The binder covers a surface made of a short β-strand near the target's N-terminus and the helices that lie beside it. The target is a plasmid stabilization system protein from Deinococci, possibly a single domain of it.

Target sequence: MAYTLAISKRVGKDMAGLPKEARERIIEKLKELANEPFAPGTIKLKGEASYRVRVGDYRIVFDVDTKTQTITVLAVGDRKDIYKR

The binder is a nanobody of 126 residues, numbered sequentially rather than by an antibody convention, with binding loops CDR1, CDR2 and CDR3.

Starting sequence: QVQLQESGGGLVAAGGSLRLSCAASGNTFSGLVVGWYRQAPGKERELVASISSGGSTNYADSVKGRFTISRDNAKNTVYLAMASLKPEDTAVYYCAASINILDDGGAMTSPFVIYWGQGTQVTVSS

Modelled complex:
């Protein structure tokens, strides 16, 4: 069963500000994660209950709740701006 | 993956009615905002109506009072009931599903549409 995707209003604004091509690639990756959140390339973040994947020059940080089968996108950003703000 | 399949399009006389259906396969509409876009020849694709997972609806001004969007969770299907059809409603109608933005009232915004249907033609003759 595929996972439900959700994003916060803040992440939505951040994604809307990205170049169109980058946003589209990120959305495709999110669709893949909805089917297989722990596929190769998913990295668990040390000291947190969250995960990371790379999409080109960008990274997606997300939470996975296996009980509710929900993926919540916590941050999207260029890897040069790796600090979560 | 969600695949969207539209049905119910066709030729209808002005003043008539049609009901479009959008069925999802592979997964459910759970957590998604679902809506209908249309594209007339020579025009850009425009949002017609949307419905949130919680049932909140939005309509373009041009169809208010004539079109009704609804969802049937048991059938994993969203409907667009179109009444009082006009020749101006002639277009290809596309089902669309978008990521839900938390605390945004279920509004559909085009950058976050993640699934599109193939389209169904609606032609309204005068």
């Amino acid at each position: 069963m595929a996972y439900t995707l959700a994003i916060s209003k803040r992440v939505g604004k951040d994604m809307a500000g990205l170049p169109k091509e980058a946003r589209e690639r990120i959305i495709e990756k999110l669709k893949e994660l909805a089917n297989e959140p722990f596929a190769p390339g998913t990295i668990k973040l040390k000291g947190e209950a969250s995960y990371r994947v790379r999409v080109g020059d960008y990274r997606i940080v997300f939470d996975v709740d296996t009980k509710t089968q929900t993926i919540t996108v916590l941050a999207v950003g260029d890897r040069k701006d790796i600090y979560k703000r | 993956q969600v695949q969207l399949q539209e049905s119910g399009g066709g030729l209808v006389a002005a003043g008539g009615s049609l009901r479009l259906s959008c069925a999802a396969s592979g997964n459910t509409f759970s957590g998604l905002v679902v809506g209908w876009y249309r594209q007339a020849p020579g025009k850009e694709r425009e949002l017609v109506a949307s419905i949130s997972s919680g049932g909140s609806t939005n309509y373009a001004d041009s169809v208010k009072g004539r079109f009704t969007i609804s969802r049937d969770n048991a059938k994993n299907t969203v409907y667009l009931a179109m009444a009082s059809l006009k020749p101006e409603d002639t277009a290809v109608y596309y089902c669309a599903a978008s990521i839900n933005i938390l605390d945004d009232g279920g509004a559909m915004t085009s950058p976050f549409v993640i699934y599109w249907g193939q389209g169904t033609q609606v032609t309204v003759s005068s």

All structures and binding changes here are computed, not measured in the laboratory. Each candidate is made from, and compared with, the best sequence so far, called the working design.

The first candidate carries N100S/I114D in CDR3. The starting nanobody cannot be placed reliably on the target, so its Asn100 and Ile114 have no known partners. The predicted affinity trails that of the working design. A charge has replaced a hydrophobic side chain, but the placement remains too uncertain to show whether that matters.

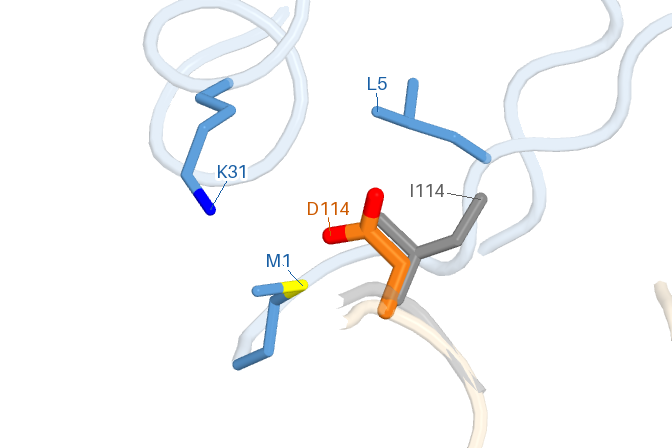
I114D near target Met1, Leu5 and Lys31, with the old binder overlaid on the new pose: old side chain gray, new one orange, target residues blue. Throughout, dashed lines are the polar contacts of just the one model drawn; a bond that most other predictions lack is treated as absent in the text.

G31Y/I101T/P111L replaces Gly31 in CDR1 and Ile101 and Pro111 in CDR3, whose contacts are likewise unknown. For modelled binding, the combination is detrimental. Exchanging glycine and proline can alter loop shape, though no dependable complex emerges to confirm this.

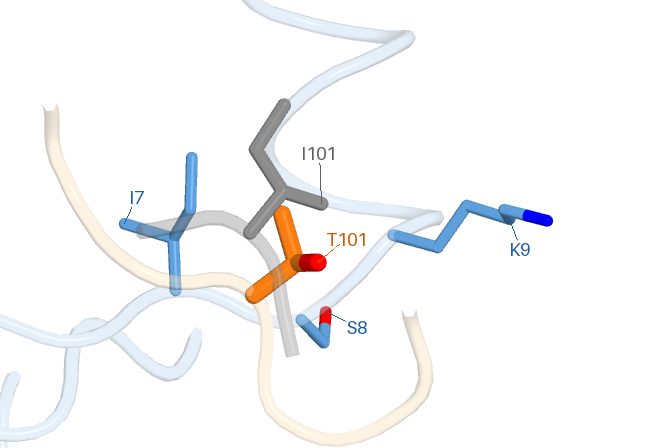
I101T beside target Ile7, Ser8 and Lys9.

D103L/F112S removes the charge of Asp103 and the ring of Phe112 from CDR3. The pair is predicted to make the nanobody a poorer binder. Its position is still unresolved, leaving the loss unexplained.

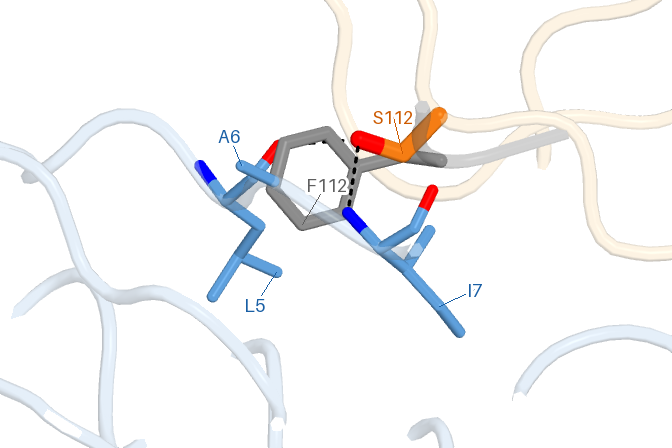
F112S near target Leu5, Ala6 and Ile7, with the old binder overlaid on the new pose.

I101F alone exchanges the branched Ile101 of CDR3 for an aromatic residue. Computed affinity falls below that of the working design. No contacts can be assigned, but extra hydrophobic bulk appears not to help here.

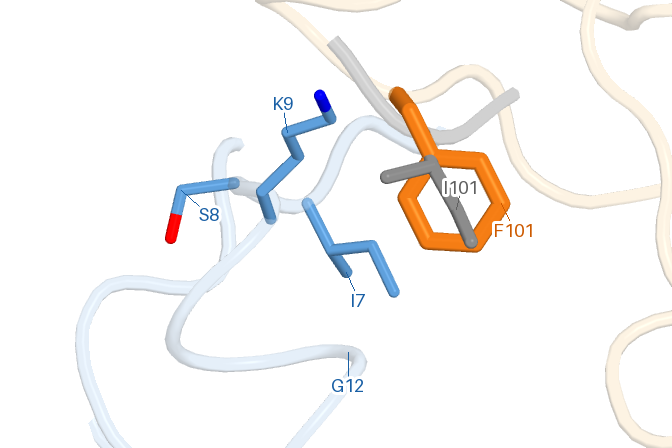
I101F with target Ile7, Ser8, Lys9 and Gly12.

I101N gives the same position a polar amide of similar size. This substitution is detrimental to predicted binding. Even without a settled structure, the two single substitutions suggest that both the shape and the hydrophobicity of isoleucine matter.

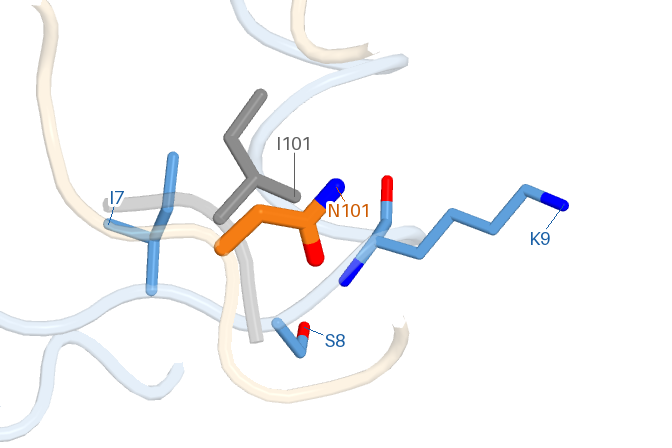
I101N with target Ile7, Ser8 and Lys9.

L102A/P111A/I114T trims Leu102, Pro111 and Ile114, all in the still unplaced CDR3. The expected result is a poorer binder. Lost nonpolar surface could be responsible, but there are no trustworthy contacts to judge by.

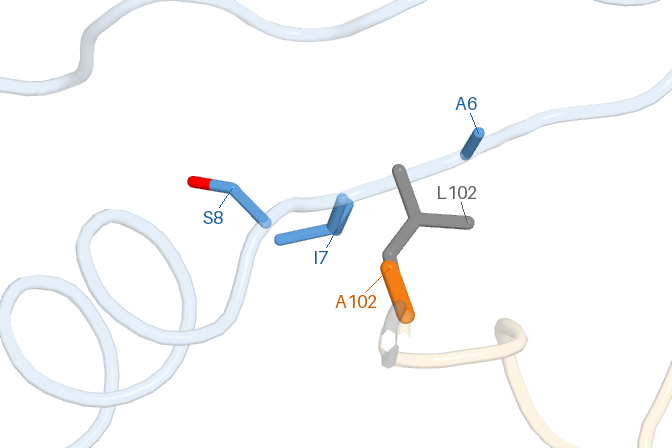
L102A beside target Ala6, Ile7 and Ser8.

S53T/M108Y adds a methyl group to Ser53 in CDR2 and replaces Met108 in CDR3 with tyrosine; neither original residue has known partners. Predicted affinity exceeds that of the working design, and both substitutions are carried forward. The nanobody now takes a definite position on the target. Neither Thr53 nor Tyr108 touches it consistently, however, so direct contacts do not explain the gain.

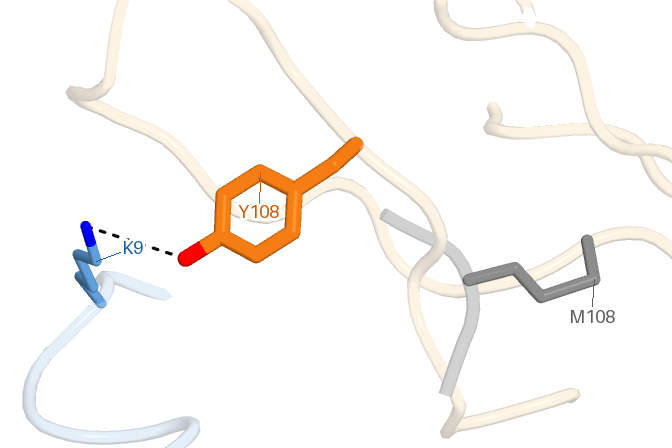
M108Y near target Lys9, with the old binder overlaid on the new pose.

G26M places a side chain on Gly26 of CDR1, whose backbone hydrogen-bonds to that of target Ala2. In the prediction, the substitution harms binding, and the placement becomes uncertain again. Glycine permits backbone angles that other residues resist, and the loop may need that freedom.

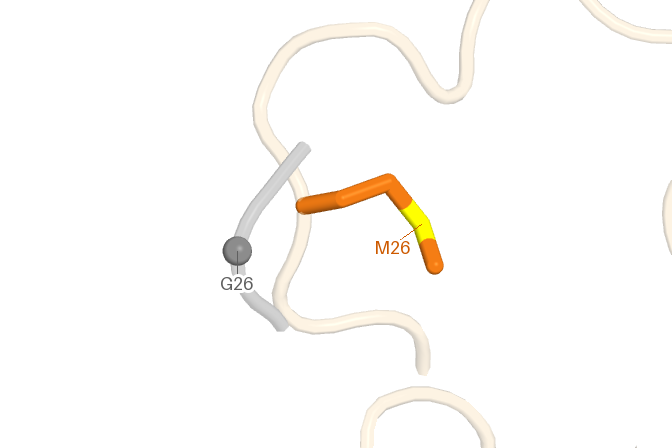
G26M, with the variant overlaid on the earlier pose and no target residue near enough to draw.

I99V/D104P/V113F alters CDR3. Ile99 rests against target Leu5, Ala6 and Ile7, while Asp104 only grazes target Lys9 and Val113 grazes target Ile27. The candidate is modelled as a poorer binder and has no well-defined position. Reduced packing on the strand, a proline constraint or crowding by the new ring could each contribute.

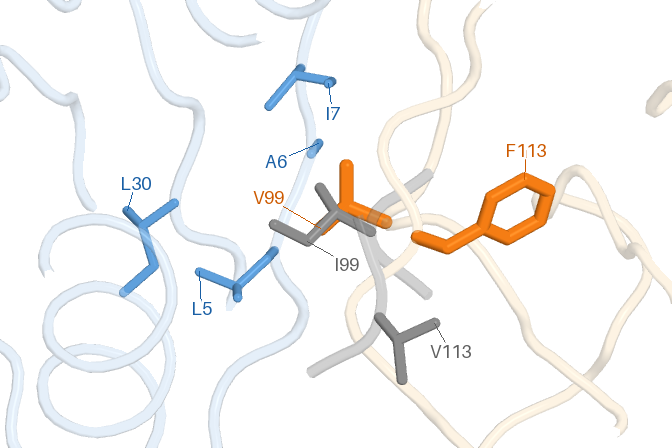
I99V/V113F with target Leu5, Ala6, Ile7 and Leu30.

S30I/I99M/F112L spans CDR1 and CDR3. Ser30 has no stable contact, Ile99 lies on the target strand, and Phe112 packs among target Ile7, Gly12, Met15, Ala16, Arg23 and Ile27. Computed affinity far exceeds that of the working design, which this candidate replaces.

Binder Ile30 now meets target Lys31, Met99 reaches target Leu5, Ile7 and Leu30, and Leu112 retains only target Ile7. The whole nanobody shifts: its Gly31 forms a backbone hydrogen bond with target Leu5, its Thr53 settles against target Thr4, and its Tyr115 hydrogen-bonds to target Lys31, on which binder Ile114 no longer packs. The gain may come from this reseating, and cannot be assigned to any one substitution.

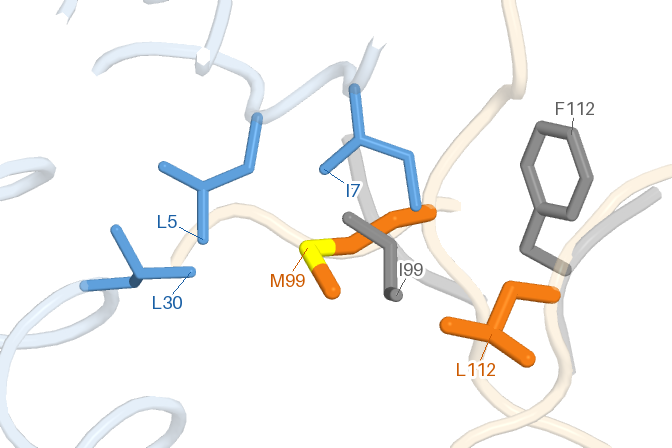
I99M/F112L with target Leu5, Ile7 and Leu30, the old binder overlaid on the new pose.

A107R puts a long, positively charged side chain in place of Ala107, a CDR3 residue without a consistent target partner. It is beneficial for predicted binding and is retained. Arg107 finds no lasting partner either, and binder Thr53 loses its packing on target Thr4, so the contacts offer no explanation.

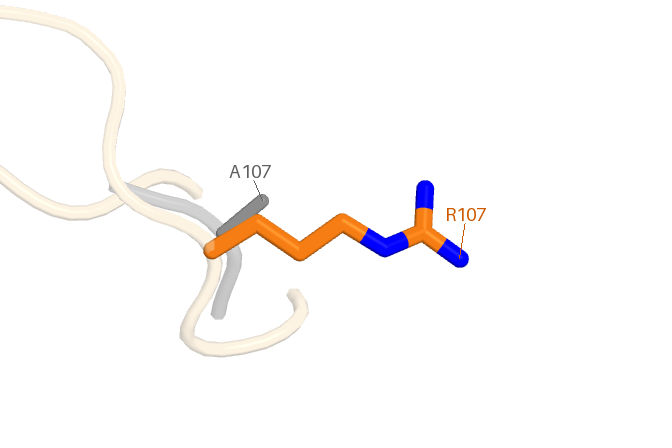
A107R, with no target residue near enough to draw.

I30H/L32I/I101D replaces three aliphatic residues. In CDR1, Ile30 lies against target Lys31 and Asn35 and Leu32 brushes target Leu5; in CDR3, Ile101 packs against target Ile7 and Lys9. The nanobody is predicted to become a far poorer binder, and it can no longer be placed reliably. A carboxylate beside target Ile7 would be costly to strip of water, even with a lysine nearby, although the CDR1 changes may share the blame.

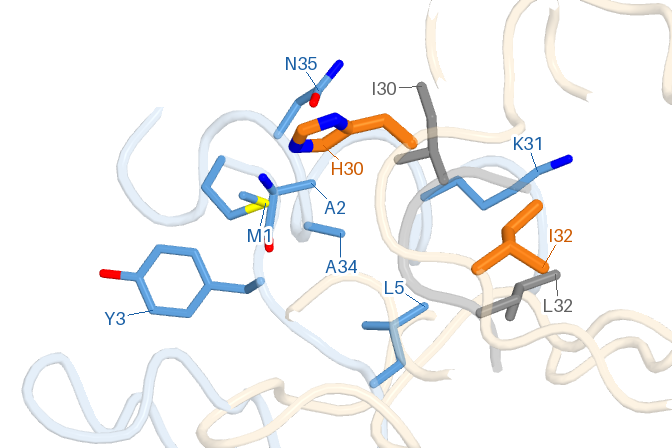
I30H/L32I overlaid on the earlier pose, with target Met1, Ala2, Tyr3, Leu5, Lys31, Ala34 and Asn35.

T109V swaps a hydroxyl for a methyl group on Thr109 of CDR3, which has no persistent contact. Modelled affinity roughly equals that of the working design, so threonine stays. Val109 only skims target Lys9, probably burying too little surface to matter.

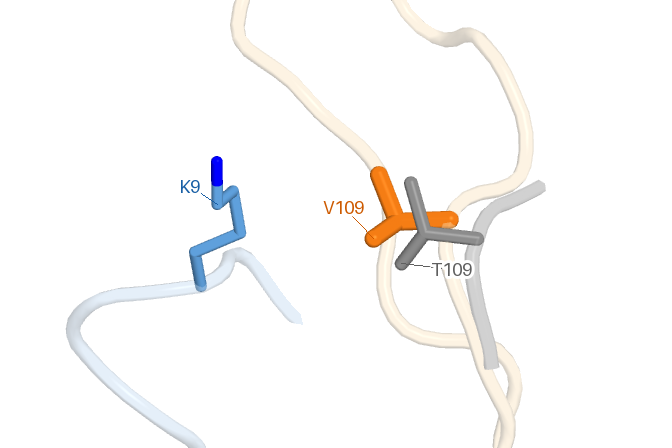
T109V beside target Lys9.

I101L/L102N/Y115H again concerns CDR3. Ile101 contacts target Ile7 and Lys9, Leu102 covers target Ala6 and pairs its backbone with target Ile7, and Tyr115 hydrogen-bonds to target Lys31. The set is strongly detrimental to computed binding.

Leu101 and His115 keep the same partners, and Asn102 makes backbone hydrogen bonds with target Ile7 and Lys9, but the packing on target Ala6 disappears. Hydrogen bonds between strands may be worth less without nonpolar cover, though the three effects cannot be separated.

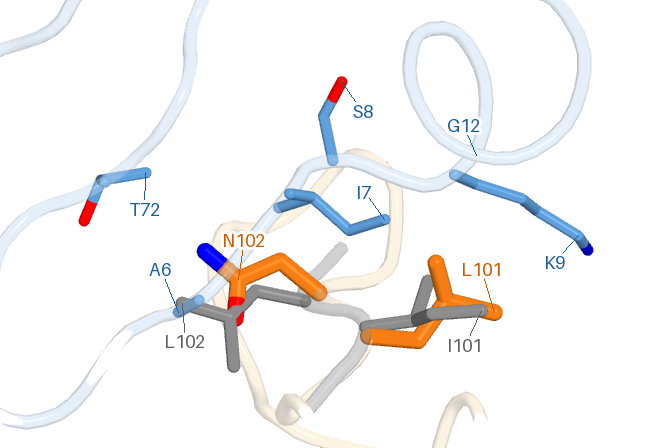
I101L/L102N with target Ala6, Ile7, Ser8, Lys9, Gly12 and Thr72.

M99I/N100D/L112F restores two starting residues in CDR3 and introduces an acid. Met99 touches target Leu5, Ile7 and Leu30, while target Ile7 also receives a backbone hydrogen bond from Asn100 and packing from Leu112. The candidate is predicted to be a better binder and becomes the working design.

Ile99 again lies along target Leu5, Ala6 and Ile7, Asp100 preserves the backbone bond, and Thr53 regains target Thr4. Phe112 spreads over target Ile7, Gly12, Met15, Ala16 and Arg23. Small glycine and alanine residues leave room on a helix for a flat ring, a plausible source of the gain. The earlier improvement with Leu112 may therefore have come from the substitutions accompanying it.

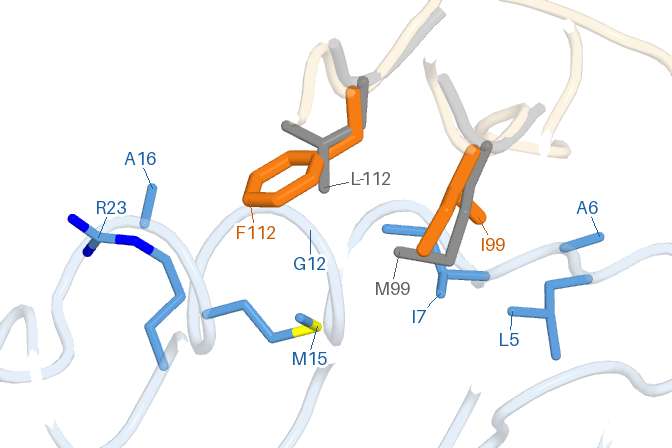
M99I/L112F with target Leu5, Ala6, Ile7, Gly12, Met15, Ala16 and Arg23.

In I30K/G31V/D103T, the binder residues replaced are Ile30, which leans on target Asn35, Gly31, which bonds to the backbone of target Leu5, and Asp103, which just reaches target Lys9. Expected affinity falls far short of that of the working design, and no reliable complex remains. A branched valine may obstruct the close backbone approach that glycine allows, though it is not tested alone.

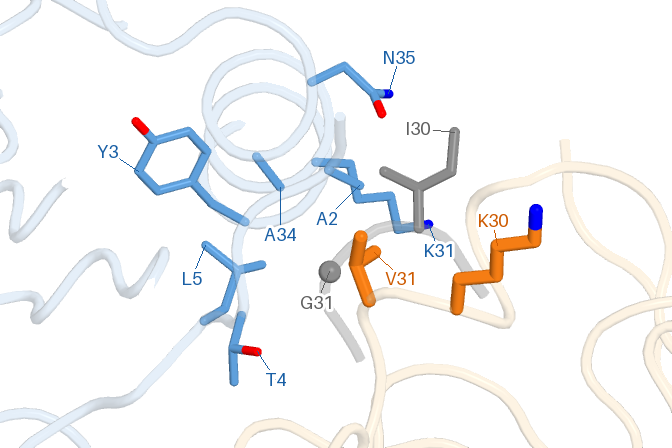
I30K/G31V with target Ala2, Tyr3, Thr4, Leu5, Lys31, Ala34 and Asn35.

T28Y/F112W enlarges Thr28 of CDR1, in faint contact with target Lys31, and Phe112, seated between the target's strand and helices. As far as predicted binding goes, the pair is highly detrimental. Tyr28 merely grazes target Glu28 and Lys31. Trp112 meets target Ile7, Met15, Arg23 and Ile27 but leaves Gly12 and Ala16, and binder Tyr115 loses its hydrogen bond to target Lys31. The indole may be too large to sit where the phenyl ring does.

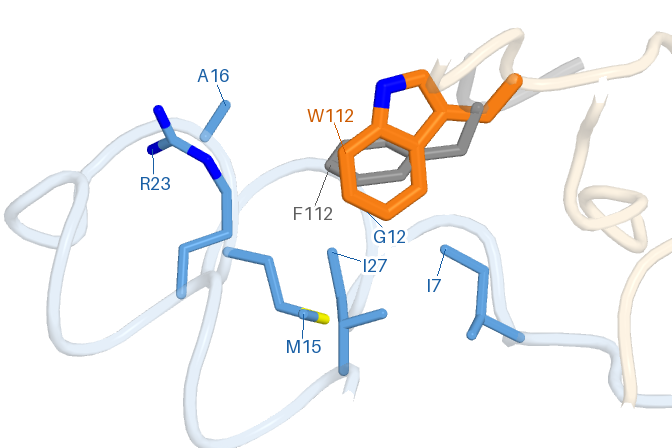
F112W among target Ile7, Gly12, Met15, Ala16, Arg23 and Ile27.

I30T/D100E/I114V changes Ile30 and Ile114, which rest on target Asn35 and Ile27 respectively, and Asp100, whose backbone pairs with target Ile7. The modelled result is a much poorer binder. Glu100 keeps the backbone bond, but Thr30 has no regular contact, Val114 moves onto target Lys31, and binder Tyr115 loses its bond to that lysine. The shorter side chains may support the helical side of the interface less well.

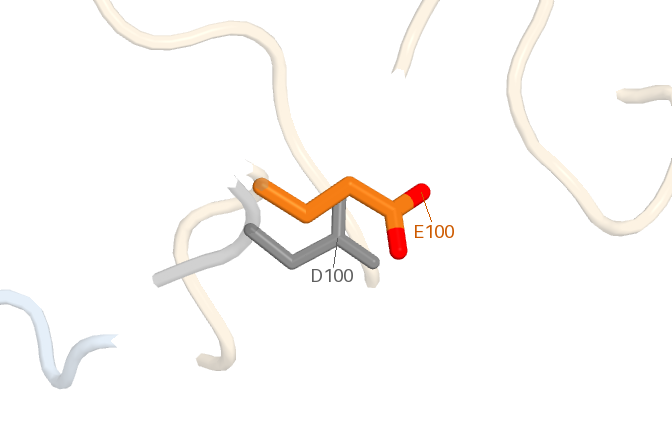
D100E, with no target residue near enough to draw.

I99A/L102Y/I114V replaces Ile99 on target Leu5, Ala6 and Ile7, Leu102 on target Ala6, and Ile114 on target Ile27. Leu102 also makes backbone bonds to target Ile7 and Lys9. Predicted affinity trails that of the working design. Tyr102 and Val114 preserve those contacts, whereas Ala99 reaches only target Leu5 and binder Phe112 slips off target Ala16. Thinner packing at position 99 is a likely, though unisolated, cause.

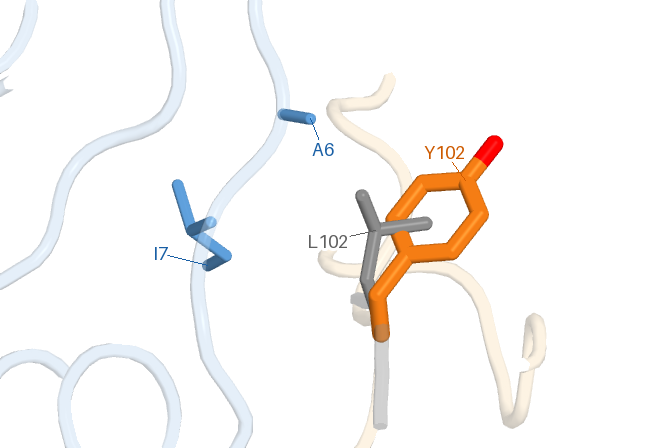
L102Y beside target Ala6 and Ile7.

The best design overall carries S30I/S53T/N100D/A107R/M108Y. It has a confidently modelled interface and is predicted to bind far better than the starting nanobody.

Final sequence: QVQLQESGGGLVAAGGSLRLSCAASGNTFIGLVVGWYRQAPGKERELVASISTGGSTNYADSVKGRFTISRDNAKNTVYLAMASLKPEDTAVYYCAASIDILDDGGRYTSPFVIYWGQGTQVTVSS

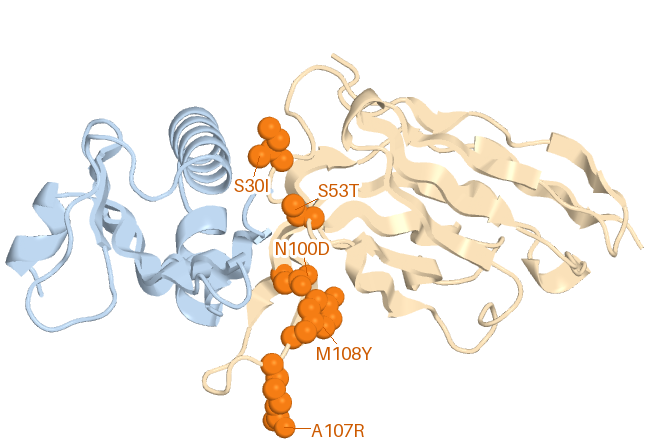
The final complex, with the target pale blue, the binder pale orange and side chains that differ from the start as orange spheres.

The predictions favor a binder that pairs its backbone with the target's N-terminal strand and covers that pairing with hydrophobic side chains. Binder Gly31 bonds to target Leu5, Asp100 to target Ile7, and Leu102 to target Ile7 and Lys9. The aliphatic Ile99, Ile101 and Leu102 supply the cover, flanked by Thr53 on target Ala2 and Thr4 and Thr109 on target Lys9.

On the helices, they favor phenylalanine at binder position 112, over target Gly12, Met15, Ala16 and Arg23, and isoleucines at 30 and 114, against target Asn35 and Ile27. Binder Asn27 and Tyr115 add hydrogen bonds to target Lys31. The predictions disfavor replacing binder Gly26 or Gly31, shrinking Ile99, making positions 30, 101 or 102 polar, and enlarging Ile101 or Phe112. Of these cautions, only those for positions 26 and 101 rest on single substitutions; the others are inferred from combinations.